Mutating an antibody Fv against a DUF2007 domain

The starting design is an antibody Fv that sits across a mostly helical face of its target, a DUF2007 domain-containing protein from the Bacteroidota/Chlorobiota group. The structures and binding effects described here, however plausible, are computed predictions rather than measurements.

Target sequence: MAKNNQPKTVLASRNTSIISVAESLLNDAGIIYQISKNGVTEIQVTGDENILNARKILIDLEELDFHDNR

Starting design: VH: EVQLVESGGGLVQPGGSLRLSCAASGFTFTRYYMHWVRQAPGKGLEWIGEIDPDDGDTNVHEKFKDRFTISVDKAKNSAYLQMNSLRAEDTAVYYCTRALMLTRSLPILYVWGQGTLVTVSS VL: DIQLTQSPSSLSASVGDRVTITCRASESLKSKSLNVLQWYQQKPGKAPKLLIYAGSILVSGVPSRFSGSGSGTDFTLTISSLQPEDFATYYCQQTEDGLTFGQGTKLEIK

The predicted pose of the binder on its target:
Amino acid sequence: MAKNNQPKTVLASRNTSIISVAESLLNDAGIIYQISKNGVTEIQVTGDENILNARKILIDLEELDFHDNR
Amino acid sequence: EVQLVESGGGLVQPGGSLRLSCAASGFTFTRYYMHWVRQAPGKGLEWIGEIDPDDGDTNVHEKFKDRFTISVDKAKNSAYLQMNSLRAEDTAVYYCTRALMLTRSLPILYVWGQGTLVTVSS
Amino acid sequence: DIQLTQSPSSLSASVGDRVTITCRASESLKSKSLNVLQWYQQKPGKAPKLLIYAGSILVSGVPSRFSGSGSGTDFTLTISSLQPEDFATYYCQQTEDGLTFGQGTKLEIK
Repeated sequence: MAKNNQPKTVLASRNTSIISVAESLLNDAGIIYQISKNGVTEIQVTGDENILNARKILIDLEELDFHDNR
Repeated sequence: EVQLVESGGGLVQPGGSLRLSCAASGFTFTRYYMHWVRQAPGKGLEWIGEIDPDDGDTNVHEKFKDRFTISVDKAKNSAYLQMNSLRAEDTAVYYCTRALMLTRSLPILYVWGQGTLVTVSS
Repeated sequence: DIQLTQSPSSLSASVGDRVTITCRASESLKSKSLNVLQWYQQKPGKAPKLLIYAGSILVSGVPSRFSGSGSGTDFTLTISSLQPEDFATYYCQQTEDGLTFGQGTKLEIK
């Protein structure tokens, strides 16, 4: 069965500090990621298991960014 | 709307017991570690302990392990601090707080309750 | 336990001043690539409010006059131009080994 190799966004934010923390968390976990910028910085990950793990690692950080965007 | 509301504070005699409650609403209760922090009048913040509401696993500071116990009731979306053998130095405002866990070593105490006052009269 | 010592314990300052508060840890707070050190503000009768996490990361919605710096054992909270609403007590907090708070720094109007 072929795996999905398209990059998927695991975090998007305009807050450069949030992006910096996310990069540190993914690097510490050994997850390779890509950066895409188009008004908003997106962190993208390839591979189904890497995507799942990245989302678990980043879920609380994403909530912190979301709650502060009032 | 995320909320934490402490209750159960009041006046208690030395040697007595008291159970504090922390009612949680507006979020999935079992998703987040809960912490207890206290502050004696005019003094600094002091961490008491934490609990994983999903499995009930706790970590209580060595200073309090023999007298204080943290627990949860998932059905009531509530955390509890059981305090026994109370002393005058336990007089404080007691806060519950919900942590965001950026790593296992980086709990962020972001949401706090209003606190409940415990007074231990001598 | 990791000890956190804040300096000064109290200070008086005027609106518009630059204020620096330090927090020294008895052991390194570097956990992999992140410093596990937070700063909180507390006004009388209120719960603490998170200002900075991971040593230097400003919480969204906190004024940009607040900043955190440092690494390892030495950390600094800076308020670049003090405002009337900044008079409060400030606490650092570590989470490398359990959780402990510094003893606090009370910032008063001169």

Binder residues are labelled VH or VL and numbered sequentially along each chain, not by an antibody numbering scheme. Residues without a chain label belong to the target.

VH covers the helical stretch around target residues 60 to 64. In CDR-H1, VH Arg31 forms a salt bridge with Asp60, and VH Tyr32 hydrogen-bonds to Glu63. In CDR-H3, VH Arg98 pairs with Glu63, the backbone of VH Met101 hydrogen-bonds to Asp60, and VH Leu100, Leu102 and Tyr110 lie along the same stretch.

VL mainly covers target residues 17 to 28. In CDR-L1, VL Lys32 rests against Asp28, VL Ser33 hydrogen-bonds to it, and VL Leu34 meets Ser24 and Leu25. VL Ile57 in CDR-L2 touches Ser17 and Val21, while the framework residue VL Tyr53 reaches Leu64.

Each variant is compared with the parent sequence, meaning the best design up to that point.

Is the interaction with the target likely to be reinforced by VL Lys32 to Leu?

Result: Yes, it is predicted to be reinforced. Both side chains rest against Asp28. A lysine beside an aspartate looks attractive, but this one forms no salt bridge, so leucine may supply the same packing with less flexibility to lose. The variant becomes the parent sequence.

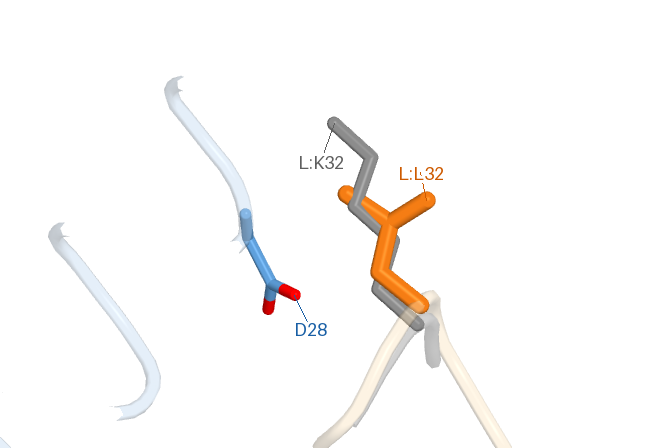
VL Lys32 to Leu beside target Asp28, with the old side chain in gray, the new one in orange and the target in blue. In every panel, a dashed line is a polar contact in that particular model; the text counts only contacts that most of the models share.

If you try VH Arg31 to Leu, VH Leu102 to Phe and VL Ser33 to Ala together, what outcome for binding would you anticipate?

Result: A steep predicted decline. The variant has no reliable placement on the target. In the parent sequence, VH Arg31 grazes Ile59, VH Leu102 lies against Asp60, Leu61 and Leu64, and VL Ser33 hydrogen-bonds to Asp28 through backbone and side chain. Lost charge, added bulk or the missing hydroxyl could each be responsible. The mutations are dropped.

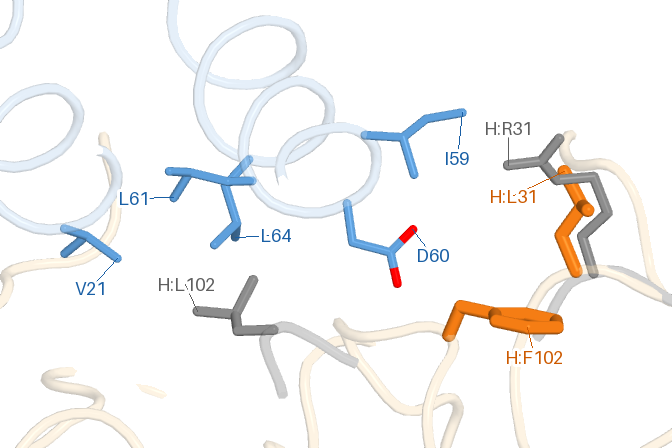
VH Leu102 to Phe and VH Arg31 to Leu, laid onto the parent pose, with target Val21, Ile59, Asp60, Leu61 and Leu64.

Does VH Leu100 to Ile damage the modelled binding?

Result: It does; binding suffers badly. Isoleucine still contacts Asp60, Glu63 and Leu64, but VH Met101 loses its backbone hydrogen bond to Asp60, and VH Leu102 also loses touch with that residue. Isoleucine branches closer to the backbone, which may distort this part of CDR-H3. Leucine stays.

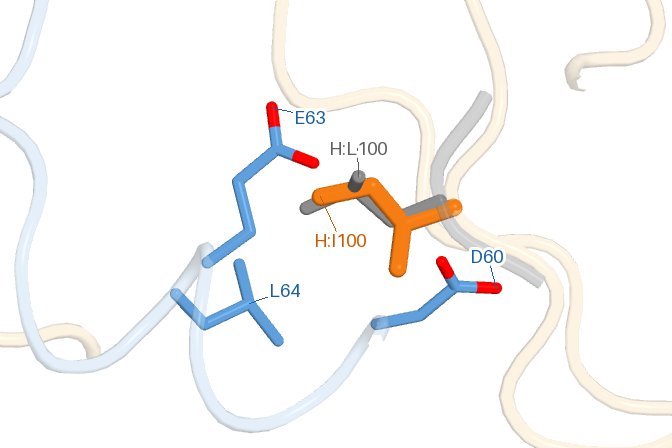
VH Leu100 to Ile with target Asp60, Glu63 and Leu64.

Does VH Leu102 to Gln impair binding to the target?

Result: Yes, predicted binding is severely impaired. The leucine covers Asp60, Leu61 and Leu64, whereas the glutamine variant finds no convincing pose. A polar amide is probably a poor partner for these target leucines, so the mutation is discarded.

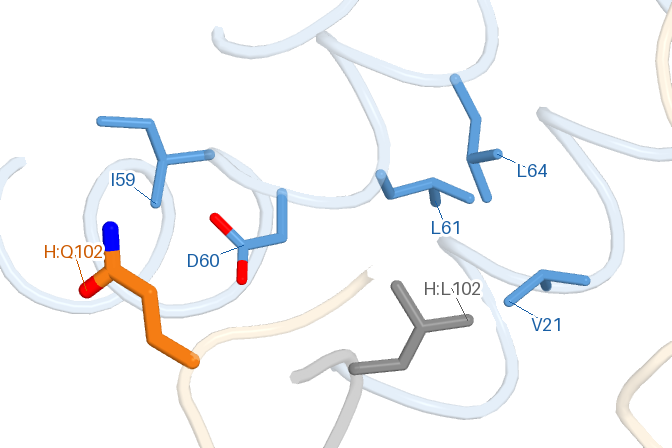
VH Leu102 to Gln, laid onto the parent pose, with target Val21, Ile59, Asp60, Leu61 and Leu64.

Is a variant with VH Pro107 to Tyr, VL Leu32 to Gly and VL Ile57 to Val a poorer binder than the parent sequence?

Result: Yes, it is predicted to be much poorer. VH position 107 has no lasting target contact before or after, and VL Val57 keeps the contacts with Ser17 and Val21. VL Gly32 only skims Asp28, while VL Tyr53 gains contact with Leu61. Removing the leucine side chain is a plausible cause, but it is not isolated here. The parent sequence stands.

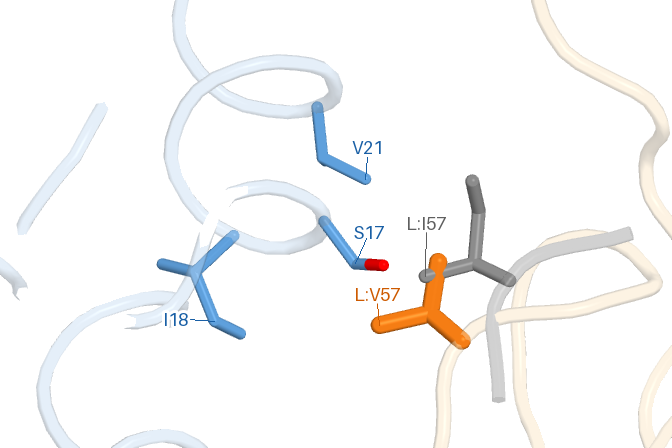
VL Ile57 to Val with target Ser17, Ile18 and Val21.

Is VL Leu32 to Ile likely to reinforce the interaction?

Result: No, it is predicted to undermine it. Isoleucine makes only glancing contact with Asp28, and new contacts from VL Leu34 to Leu25 and VL Tyr53 to Leu61 do not compensate. Since the two isomers are similarly hydrophobic, shape seems to matter here. Leucine is retained.

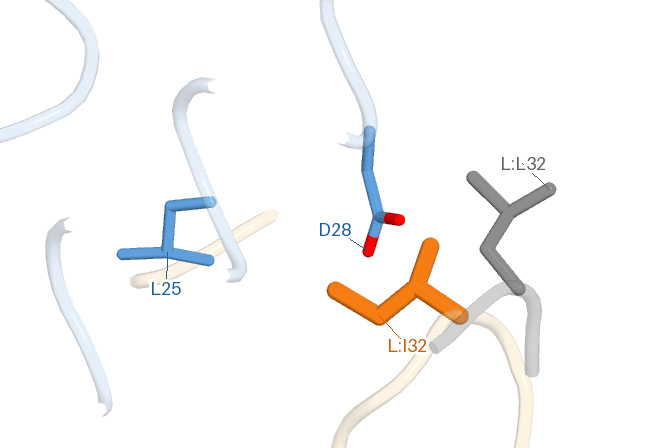
VL Leu32 to Ile with target Leu25 and Asp28.

What would you anticipate from VH Tyr110 to Arg combined with VL Leu34 to Ser?

Result: A large decline in predicted binding. VH Tyr110 had rested on Leu64 and His67, and VL Leu34 on Ser24, but the variant cannot be placed with confidence. Trading an aromatic ring for a charge and a leucine for a small polar group may strip packing from both chains. Neither mutation is kept.

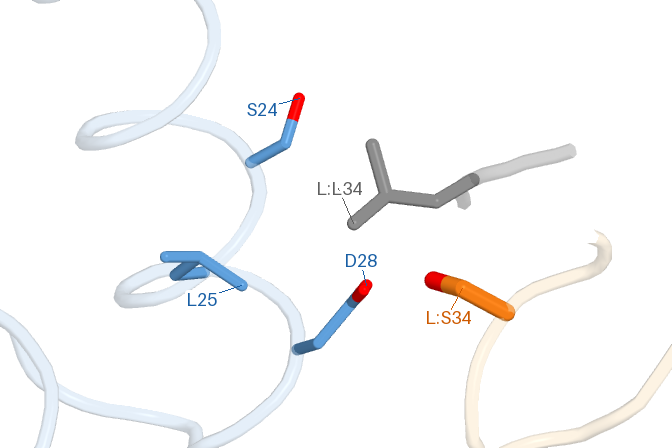
VL Leu34 to Ser, laid onto the parent pose, with target Ser24, Leu25 and Asp28.

Do VH Leu100 to His and VL Ser33 to Tyr together damage binding?

Result: They do; predicted binding suffers heavily, and no dependable pose emerges. Histidine puts a polar ring where leucine fits against Asp60, Glu63 and Leu64. Tyrosine retains a hydroxyl but holds it much farther out than the serine that bonds to Asp28. Either mismatch could explain the loss, and both mutations are set aside.

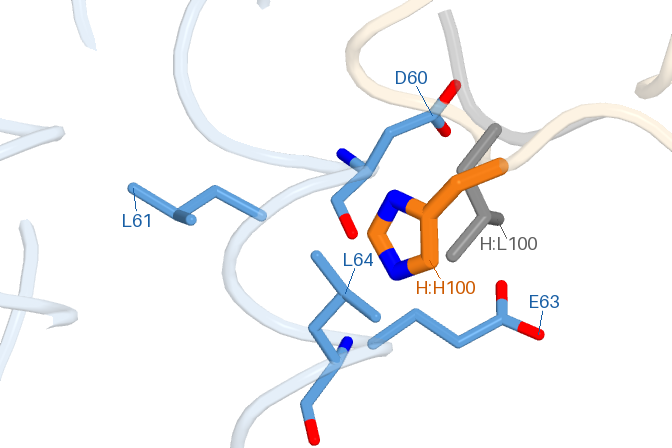
VH Leu100 to His, laid onto the parent pose, with target Asp60, Leu61, Glu63 and Leu64.

Does the combination of VH Met101 to Gln, VH Ile108 to Leu and VL Leu34 to Phe impair binding?

Result: No, it improves predicted binding. VH Gln101 preserves the backbone hydrogen bond to Asp60. VH Leu108 brushes Leu64, where isoleucine had no stable contact. VL Phe34 spreads across Val21, Ser24 and Leu25, where leucine met only Ser24, although VL Ile57 loses Ser17. Broader nonpolar coverage may help, but no single mutation can claim the credit. All three enter the parent sequence.

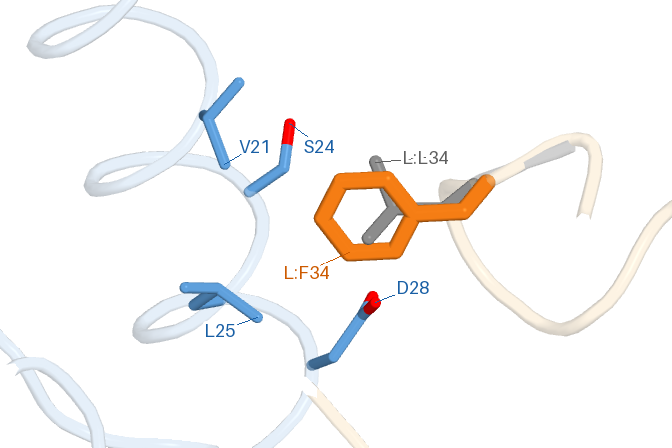
VL Leu34 to Phe with target Val21, Ser24, Leu25 and Asp28.

Is the VH Tyr32 to Met variant a poorer binder than the parent sequence?

Result: Yes, a far poorer one in the model. Tyrosine lies against Glu63 and hydrogen-bonds to it, while methionine makes no sustained target contact. The pose shifts: VH Arg98 and Leu100 let go of Glu63, and VH Gln101 loses its bond to Asp60. Instead, VH Leu102 and Leu106 meet Val21, and VH Thr103 meets Leu25. The tyrosine appears to hold VH in register, and it stays.

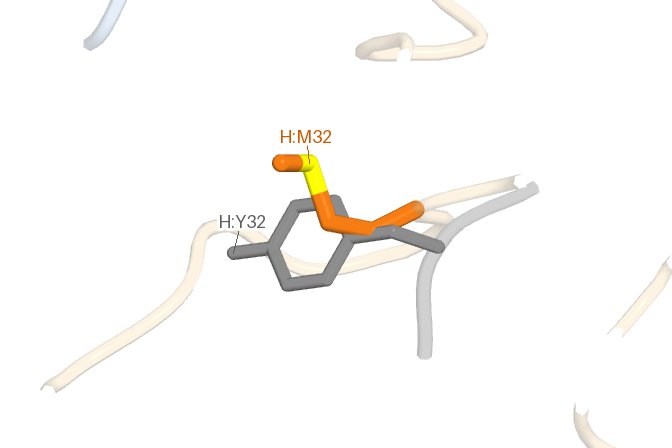
VH Tyr32 to Met, with the old binder laid onto the new pose and no target residue close enough to draw.

Are VH Gln101 to Met and VL Phe34 to Lys together likely to reinforce the interaction?

Result: No, they are predicted to undermine it severely, leaving no trustworthy pose. Methionine has already supported the backbone bond to Asp60 in earlier designs. Suspicion therefore falls on the lysine, which brings a charge to where phenylalanine covers Val21, Ser24 and Leu25, although it is not tested alone. The pair is rejected.

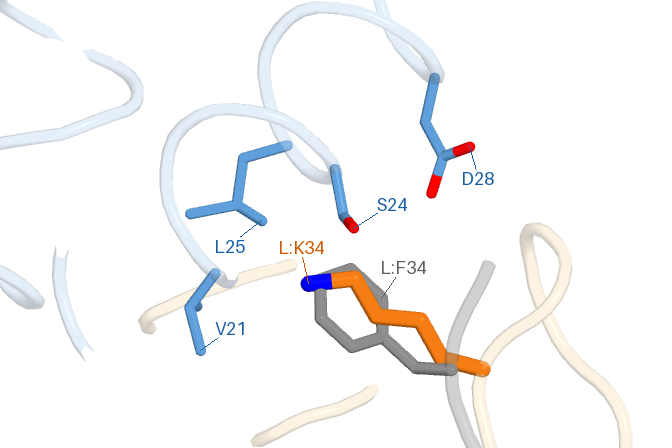
VL Phe34 to Lys, laid onto the parent pose, with target Val21, Ser24, Leu25 and Asp28.

If you try VH Arg98 to Ser with VL Tyr53 to Asn, what happens to binding?

Result: It is predicted to fall sharply, and the variant's position on the target is uncertain. Serine cannot replace the salt bridge to Glu63, and asparagine lacks the ring that rests on Leu64. Their separate costs are unknown, and the parent sequence keeps both original residues.

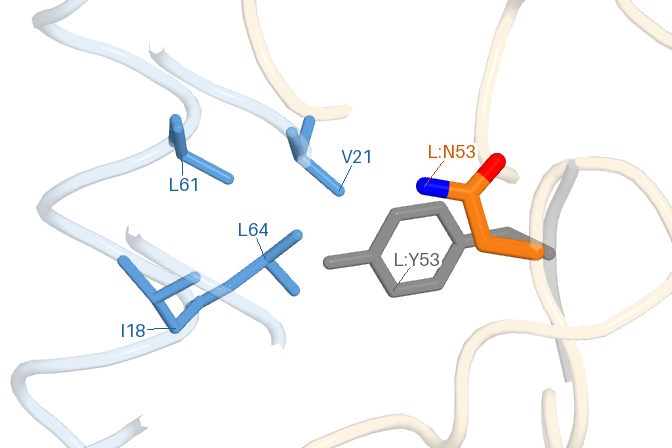
VL Tyr53 to Asn, laid onto the parent pose, with target Ile18, Val21, Leu61 and Leu64.

Is binding damaged by VH Leu108 to Ile together with VL Ser60 to Arg?

Result: It is; modelled binding suffers greatly, with no credible pose. In the parent sequence, VH Leu108 lightly touches Leu64, and VL Ser60 in CDR-L2 sits at the fringe of Asn15, Leu64 and Asp65. Arginine might suit the nearby acid, or it might crowd this edge. Such faint contacts do not explain so large a loss. Neither mutation goes forward.

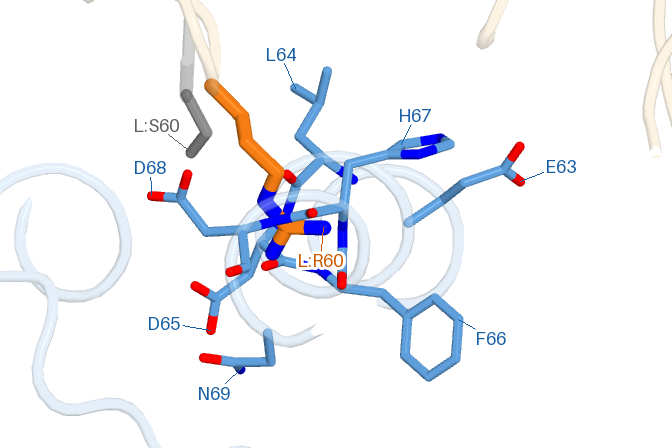
VL Ser60 to Arg, laid onto the parent pose, with target residues Glu63 through Asn69.

Do VH Arg31 to Lys and VH Leu102 to Ile together impair binding?

Result: Yes, predicted binding is greatly impaired, and no firm pose is found. Here VH Arg31 lies against Ile59 and forms a salt bridge with Asp60, while VH Leu102 covers Asp60, Leu61 and Leu64. The mutations preserve charge and hydrophobicity, so altered reach or branching may be the trouble. Both are dropped.

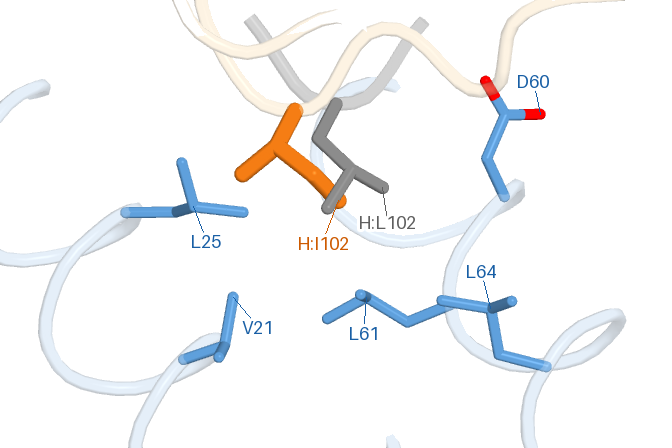
VH Leu102 to Ile with target Val21, Leu25, Asp60, Leu61 and Leu64.

Is a variant with VH Pro107 to Arg and VL Ile57 to Val a poorer binder than the parent sequence?

Result: No, it is predicted to be a better binder. VH Arg107, like the proline, has no persistent target contact, and VL Val57 keeps the contact with Val21. Elsewhere, VH Leu108 settles against Leu64 and VL Tyr53 gains Val21. The benefit may be indirect, through loop adjustment or extra room for neighbours, and cannot be assigned to either mutation. This variant becomes the parent sequence.

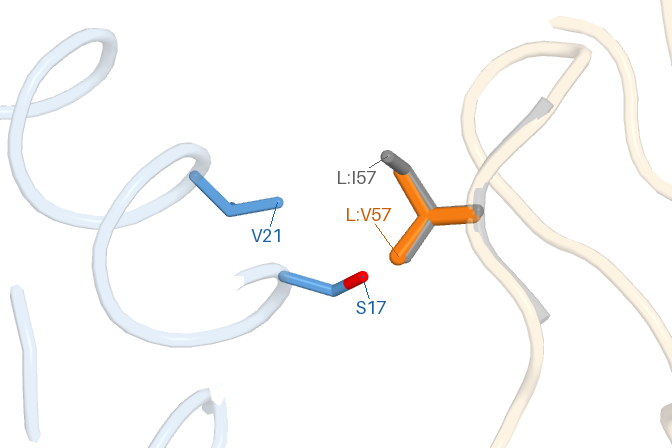
VL Ile57 to Val with target Ser17 and Val21.

Is the interaction likely to be reinforced by VH Tyr32 to Leu plus VL Leu32 to Tyr?

Result: No, it is predicted to be badly undermined. The VH hydrogen bond to Glu63 and the VL contact with Asp28 both disappear, and neither new side chain engages the target consistently. This echoes the earlier loss of VH Tyr32, though the VL mutation may contribute too. The parent sequence is unchanged.

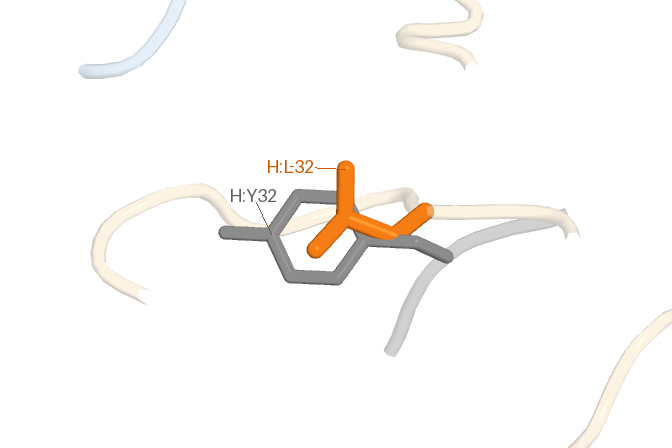
VH Tyr32 to Leu, with the old binder laid onto the new pose and no target residue close enough to draw.

What outcome would you anticipate from VH Gln101 to Ala with VL Phe34 to Leu?

Result: Essentially no change in predicted binding. Alanine keeps the hydrogen bond to Asp60, as befits a bond made by the backbone. VL Leu34 gives up Val21 but holds Ser24 and Leu25. Neither glutamine nor phenylalanine seems essential in this setting, but with no gain, the parent sequence stays.

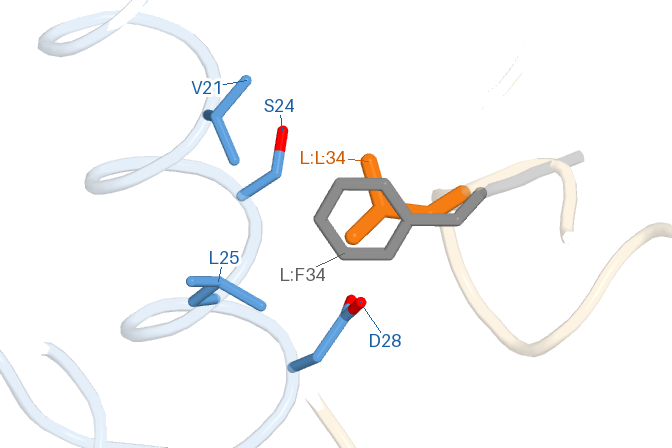
VL Phe34 to Leu with target Val21, Ser24, Leu25 and Asp28.

Do VH Leu102 to Ile, VH Leu108 to Ile and VL Leu32 to Tyr together damage binding?

Result: They do; predicted binding suffers severely. VH Ile102 retains the leucine's contacts and adds Leu25, but VH Ile108 only grazes Leu64, and VL Tyr32 scarcely meets Asp28. VL Ser33 loses its backbone bond to Asp28, VL Tyr53 trades Val21 for Leu61, and VL Ser60 gains packing and a hydrogen bond with Asp65. The new contacts apparently cannot offset the loosened ones, and the variant is discarded.

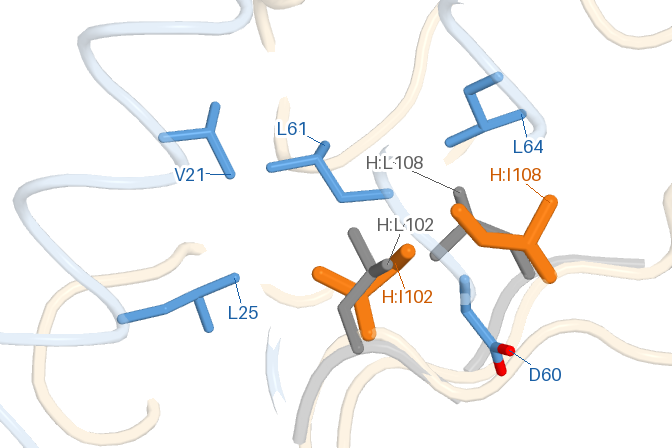
VH Leu102 to Ile and VH Leu108 to Ile with target Val21, Leu25, Asp60, Leu61 and Leu64.

The best design overall carries VH Met101 to Gln, Pro107 to Arg and Ile108 to Leu, together with VL Lys32 to Leu, Leu34 to Phe and Ile57 to Val. It is predicted to bind far better than the start, with a confidently modelled interface.

Final design: VH: EVQLVESGGGLVQPGGSLRLSCAASGFTFTRYYMHWVRQAPGKGLEWIGEIDPDDGDTNVHEKFKDRFTISVDKAKNSAYLQMNSLRAEDTAVYYCTRALQLTRSLRLLYVWGQGTLVTVSS VL: DIQLTQSPSSLSASVGDRVTITCRASESLKSLSFNVLQWYQQKPGKAPKLLIYAGSVLVSGVPSRFSGSGSGTDFTLTISSLQPEDFATYYCQQTEDGLTFGQGTKLEIK

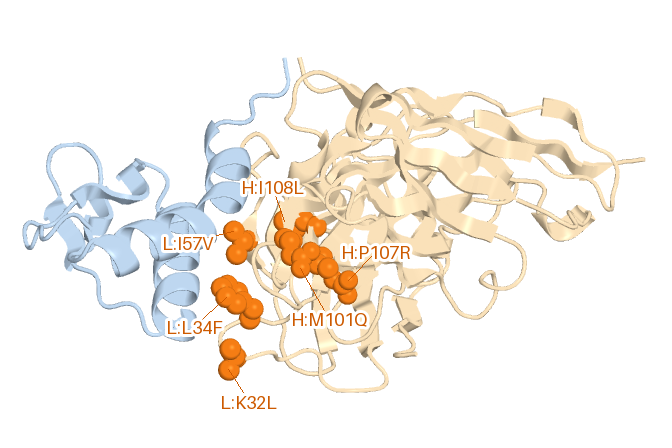
The whole final complex, with the target in pale blue, the binder in pale orange and side chains that differ from the start as orange spheres.

The predictions favor precise polar partners for the target's acids: VH Tyr32 and Arg98 at Glu63, VH Arg31 and the backbone of VH position 101 at Asp60, and VL Ser33 at Asp28. Of these, only the tyrosine is tested alone. Around them, the target appears to want closely fitting nonpolar groups: leucines at VH 100, 102 and 108 and tyrosines at VH 110 and VL 53 around Leu64, leucine at VL 32 against Asp28, and phenylalanine or leucine at VL 34 over Ser24 and Leu25.

There seems to be latitude at VH 101, where the backbone makes the bond, and at VL 57, where valine still reaches Val21. The predictions argue against removing the partners of Glu63, placing polar or charged side chains on the nonpolar patches, and treating isoleucine as interchangeable with leucine, most clearly at VH 100 and VL 32.